Mutating a minibinder against an Acidisoma monooxygenase

The target was an antibiotic biosynthesis monooxygenase from Acidisoma. Its binding site combined a helical surface with neighbouring strand and loop residues, mixing nonpolar side chains with charged ones. Every structure and binding outcome described here was predicted by computer, and none was measured.

Target sequence: MISSTTILRAKPGYEGAIREALLDLAEFVQSEETETVDFRILADEQDKAIFTLLGRFTSRAALDLHLNSGVMERFLWGAKSMLDGPMTLSMGEEIFAKPATR

Starting binder, 86 residues: MDLIDYFAKSGNPKTAEEGIRVAKTRLIWIRLVKGSPGEMLERAVDRFEELIEANKGNDEKIRKQAFKYAVQAYREVKAEIEAENQ

This is the structural model for those sequences.
């Protein structure tokens, strides 16, 4: 199981546009990315301009498909003028995960 | 593994067209994560397209090499911009 963490900050006044673009990405992930086993988008409690994307993937190929999808390309292209500073992208092999109890 | 090296090596596109599209997406990722000057992305995409054009008609080579061409384009343009700013 491989995980990704993406952290970004919206420019002042662009928080809503970034949020809506992220939700469009999430809709695609939910409907099309069958090998993305968990996907979460967090709005930071202390800074409303900060968003964190958390993904869990069954394989390297699943992670690459997520990072390289057409909807991801469109998000990144649209977001490049709305971000305040560099994004973070981190990828990791899971060394522990507590199973969901649902 | 460094993100740039990862983007040069990871994945096996099914077609030249897919390889080109994914390679451009990777250039956008690099721009946003490394915080490069805005002109670097445009120049890197142009340089990447030159490498693709130099191999037109050889779709299998493009399919296999598109990710490496994208990283090559990024590195060449980065070096050019650094030389221009000295």

The binder's second helix supplied most of the starting interface. Its W29 lay against target T6, L67, M72, L76, M87 and L89 and hydrogen-bonded to the L67 backbone. Binder I28 and L32 flanked it, while R21 and R26 formed salt bridges with target E73 and D64, respectively. Each mutant was built from the working design, the best so far, and compared with it.

With S10→Y/R21→T/T25→H/L32→D, the predicted interaction suffered greatly. Binder S10 and R21 had made polar contacts with target D64 and E73, and binder L32 had nestled among target L76, K80 and M87. Burying aspartate there would probably be costly, but the mutant had no reliable placement from which to judge individual substitutions.

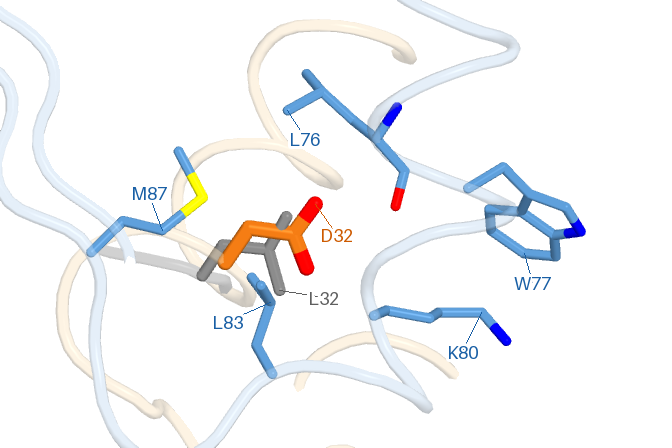
L32→D (old side chain gray, new orange) is overlaid on the earlier pose beside target L76, W77, K80 and M87 (blue). Each close-up shows one of several predicted models, with close polar atoms joined by dashes; the discussion ignores those that don't recur across predictions.

For F7→Y/R26→K/V33→G/G35→Y, the computed change in binding was a large decrease. Binder F7, V33 and G35 had only grazed the target, and lysine preserved the charge at 26, so the old contacts explain little. Glycine may have weakened the second helix; the binding arrangement was left uncertain.

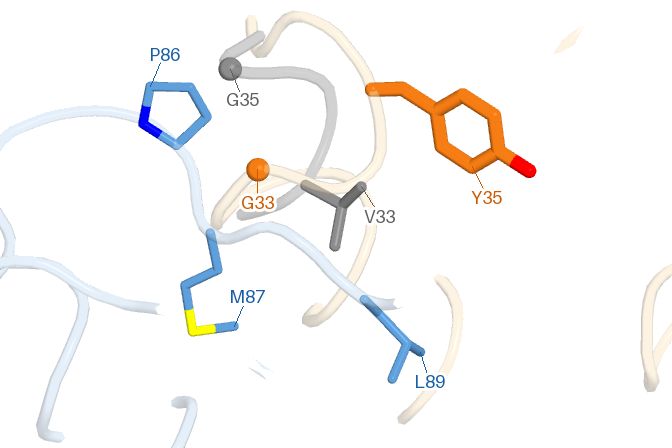
V33→G/G35→Y is shown with target P86, M87 and L89.

R26→S/W29→V/L32→Y left the modelled hold on the target far looser, with no dependable pose. Serine gave up the salt bridge to target D64, and tyrosine enlarged a closely packed leucine. Valine could neither fill the tryptophan's space nor donate its side-chain hydrogen bond, a plausible but unisolated cause.

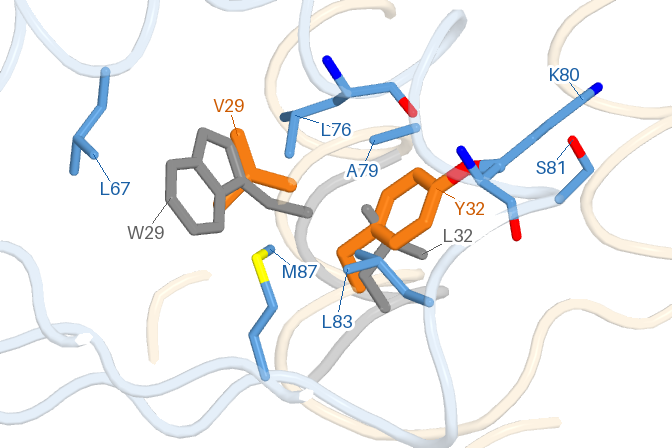
L32→Y/W29→V is shown with target L67, L76, K80 and M87.

F7→R/L32→H was predicted to underperform the working design by a wide margin, and could not be placed with confidence. Binder F7 had only brushed target L89, whereas L32 had been well packed. Both nonpolar side chains became polar, and histidine may have been a poor partner for target L76 and M87.

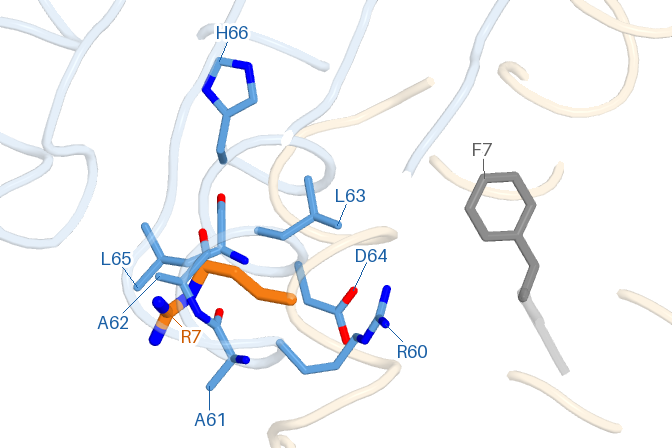
F7→R is overlaid on the earlier pose near target R60, L63 and D64.

The modelled interaction with I28→W/V33→F/G35→Y/L41→F suffered badly. Binder I28 had rested on target L76 and W77, while the other positions lay at the fringe. Every substitution added an aromatic ring, so crowding is a reasonable guess, though no trustworthy pose emerged to confirm it.

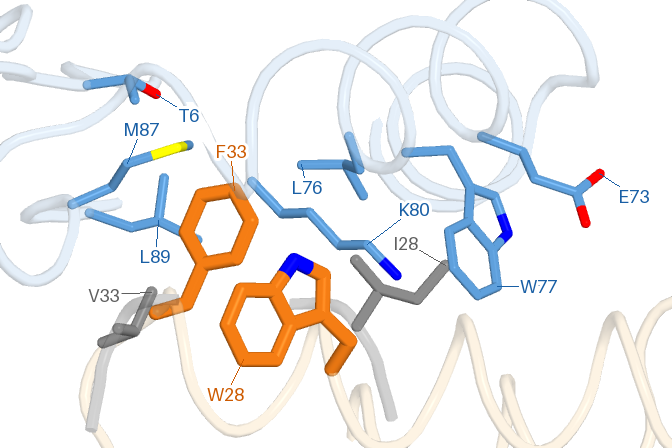
I28→W/V33→F is shown with target L76, W77, M87 and L89.

T25→V/R26→K/D59→P brought an increase in predicted binding and became the working design. Binder T25 had packed against target E73; valine, similar in shape but nonpolar, also reached N68. Binder K26 lost the bridge to target D64, and P59 made no lasting contact. Elsewhere, binder K24 replaced R21 as the partner of target E73, S10 lost its hydrogen bond, and V33 and L41 settled onto target M87 and K80. Better packing may have outweighed the polar losses.

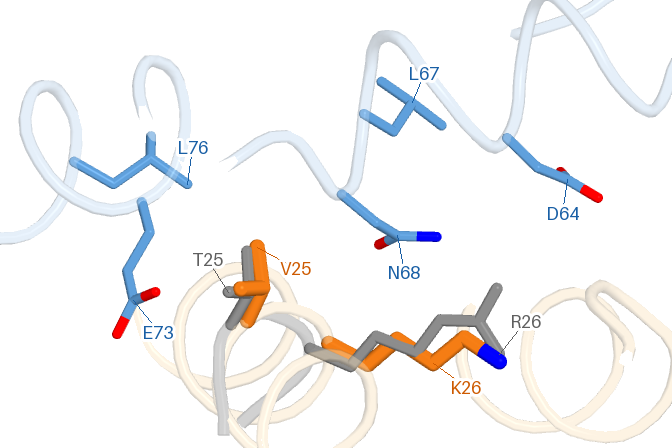
T25→V/R26→K is shown with target D64, N68 and E73.

F7→W/V22→S/L41→D/E42→D made the expected hold much looser. Binder L41 and E42 had both packed against target W77 and K80. Aspartate at 41 lost that contact, while at 42 it kept the K80 salt bridge and some packing on W77. Binder S22 now only skimmed target N68, and W7 made glancing contacts. The lost nonpolar surface probably mattered, despite new packing by binder L3 and P37.

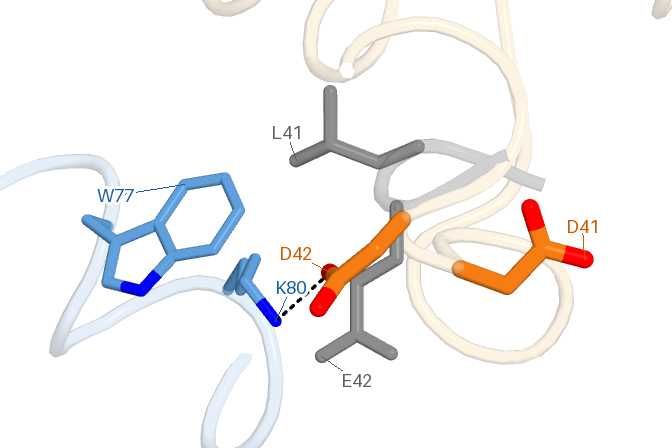
E42→D/L41→D is shown with target W77 and K80.

Y6→K/E42→Q underperformed the working design in the prediction. Binder Y6 had lain against target R60 and M91 and hydrogen-bonded to D64; lysine scarcely reached M91. Neutral Q42 lost both the bridge to target K80 and its packing, and binder L41 and V45 also gave up contacts. Both ends of the interface seem to have loosened.

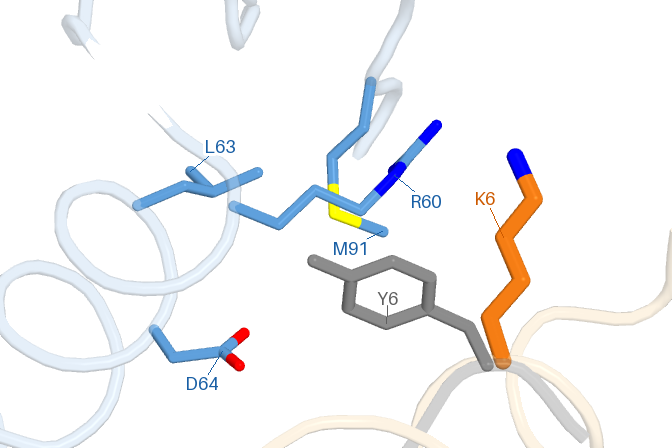
Y6→K is shown with target R60, D64 and M91.

The computed interaction also suffered with V22→A/E42→D. Alanine retained little of the valine's contact with target N68. Binder D42 still paired with target K80 but no longer packed on it or W77, suggesting that glutamate's length mattered alongside its charge. Binder Y6 also lost its contacts with target R60 and D64.

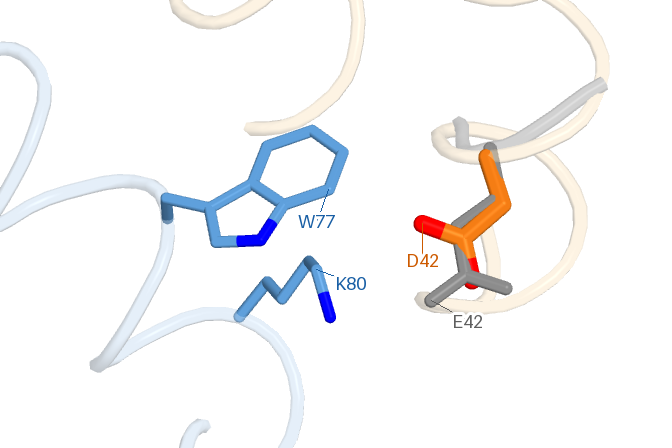
E42→D is shown with target W77 and K80.

For F7→Y/V33→F/L41→R, predicted binding fell sharply, leaving no credible pose. Binder V33 had packed on target M87, and L41 on W77 and K80. Phenylalanine may have been too bulky, and arginine would have put a positive charge beside the target's lysine.

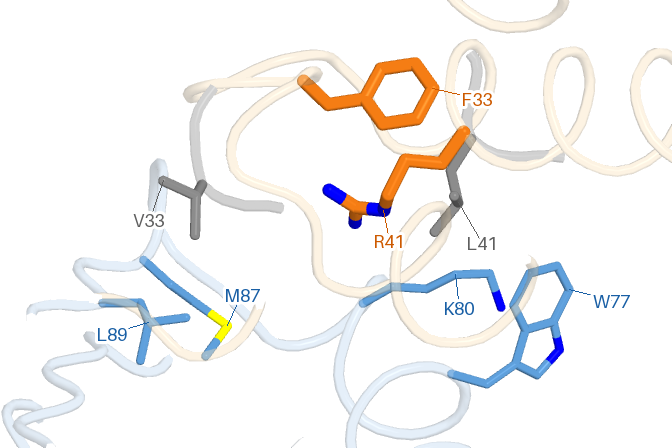
L41→R/V33→F is overlaid on the earlier pose with target W77, K80, M87 and L89.

Y6→V/F7→Y/I28→L left the modelled hold looser. Binder L28 preserved the packing on target L76 and W77, and Y7 remained peripheral. Binder V6, however, lost target R60 and D64 and hardly met M91, making the missing ring the likeliest cause. Packing by binder V33 and L41 also diminished.

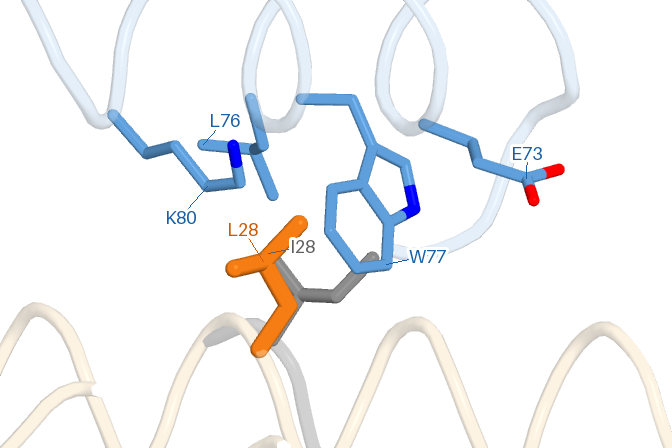
I28→L is shown with target E73, L76, W77 and K80.

G11→F/P37→L/M40→Q/E53→Q was predicted to outperform the working design and replaced it. None of the new side chains made steady target contact. Binder P37 had packed on target K80, and that contact disappeared, as did the hydrogen bond from binder Y6 to target D64. The contacts do not explain the gain.

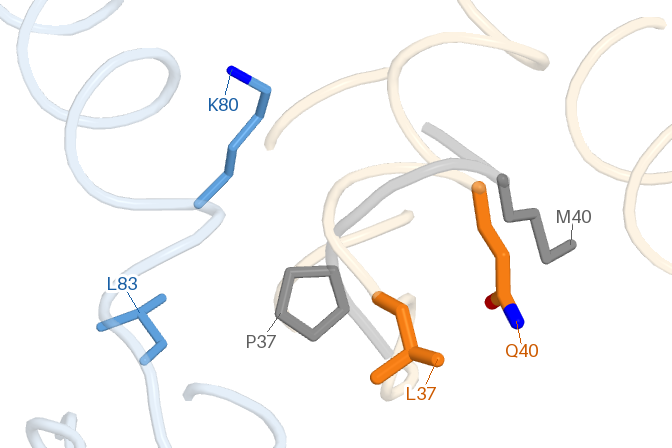
P37→L/M40→Q is shown with target K80 and L83.

With F7→T/V25→Y/K26→Y/L32→F, the predicted interaction suffered severely, and its geometry became uncertain. Binder V25 had packed on target N68 and E73, K26 had by now formed a bridge to target D64, and L32 still occupied its nonpolar patch. Rings at these positions removed the charge and may have held the helix off the surface.

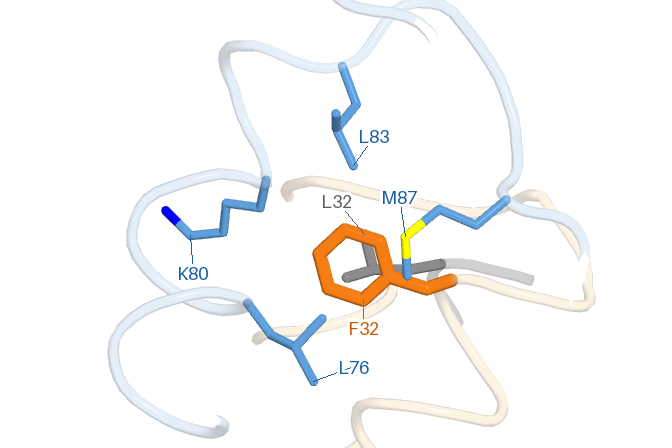
L32→F is shown with target L76, K80, L83 and M87.

R31→M/S36→Y increased computed binding and was carried forward. Neither position had steady target contact before or after. Nearby, however, binder G38 gained a backbone-to-backbone hydrogen bond with target K80, so the substitutions may have acted indirectly by repositioning the loop.

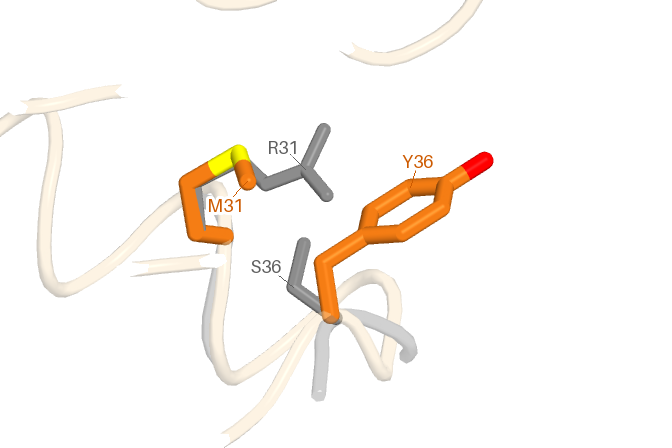
S36→Y/R31→M is shown, with no target residue close enough to draw.

V25→S/K26→Q left the expected hold about as it was, and the working design stayed. Binder S25 traded packing on target N68 and E73 for a hydrogen bond to E73, which binder K24 and I28 now also packed against. These changes may have balanced out. Binder Q26 only grazed target N68, as K26 had in this working design.

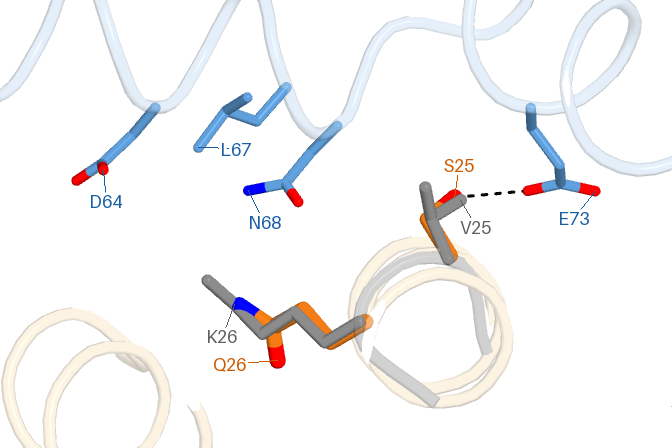
V25→S/K26→Q is shown with target D64, N68 and E73.

V25→N/L32→W/V33→F/E42→D fell far short of the working design in the prediction. Binder N25 hydrogen-bonded to target N68 and the L67 backbone, W32 reached further to target L8, F75 and L83, and F33 shifted from target M87 to L89. Yet binder D42 kept only its salt bridge, K24 lost its bridge, and W29 and L41 lost packing on target T6 and W77, respectively. The larger rings may have gained contacts by displacing their neighbours.

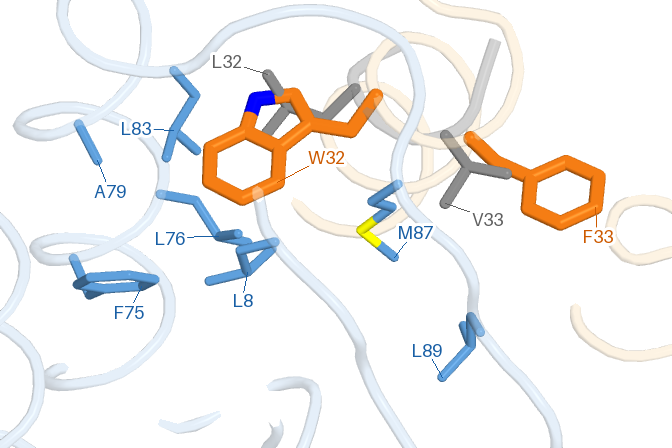
L32→W/V33→F is shown with target L8, F75, L83, M87 and L89.

The best design combined T25→V/R26→K/D59→P, G11→F/P37→L/M40→Q/E53→Q and R31→M/S36→Y. It was predicted to bind far better than the start, with a confidently modelled interface in which binder L37 now lay against target L83 and G85.

Final sequence: MDLIDYFAKSFNPKTAEEGIRVAKVKLIWIMLVKGYLGEQLERAVDRFEELIQANKGNPEKIRKQAFKYAVQAYREVKAEIEAENQ

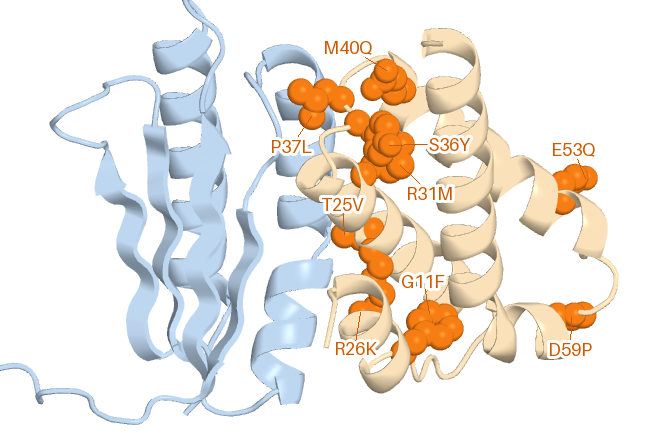
The final complex shows the target in pale blue, the binder in pale orange and the side chains changed from the start as orange spheres.

The predictions favored a nonpolar core on the binder: W29 spanning the patch around target L67, M72 and M87, I28 on target L76 and W77, and L32 and V33 against target M87. Around it, they favored binder Y6 beside target R60 and M91, V22 on target N68, L41 on target W77 and K80, and a full-length glutamate at 42 to pair with that lysine. A small side chain suited position 25, with K24 bridging to target E73 and the backbone at 32 and 38 hydrogen-bonding to the target.

They disfavored aromatic bulk at binder positions 25, 28, 32 and 33, polar residues at 32, charge at 41, and trimming 6, 22, 29 or 42. Because substitutions always came in groups, these preferences are inferences, best supported where a pattern recurred, as when every mutant that replaced L32 fared far worse.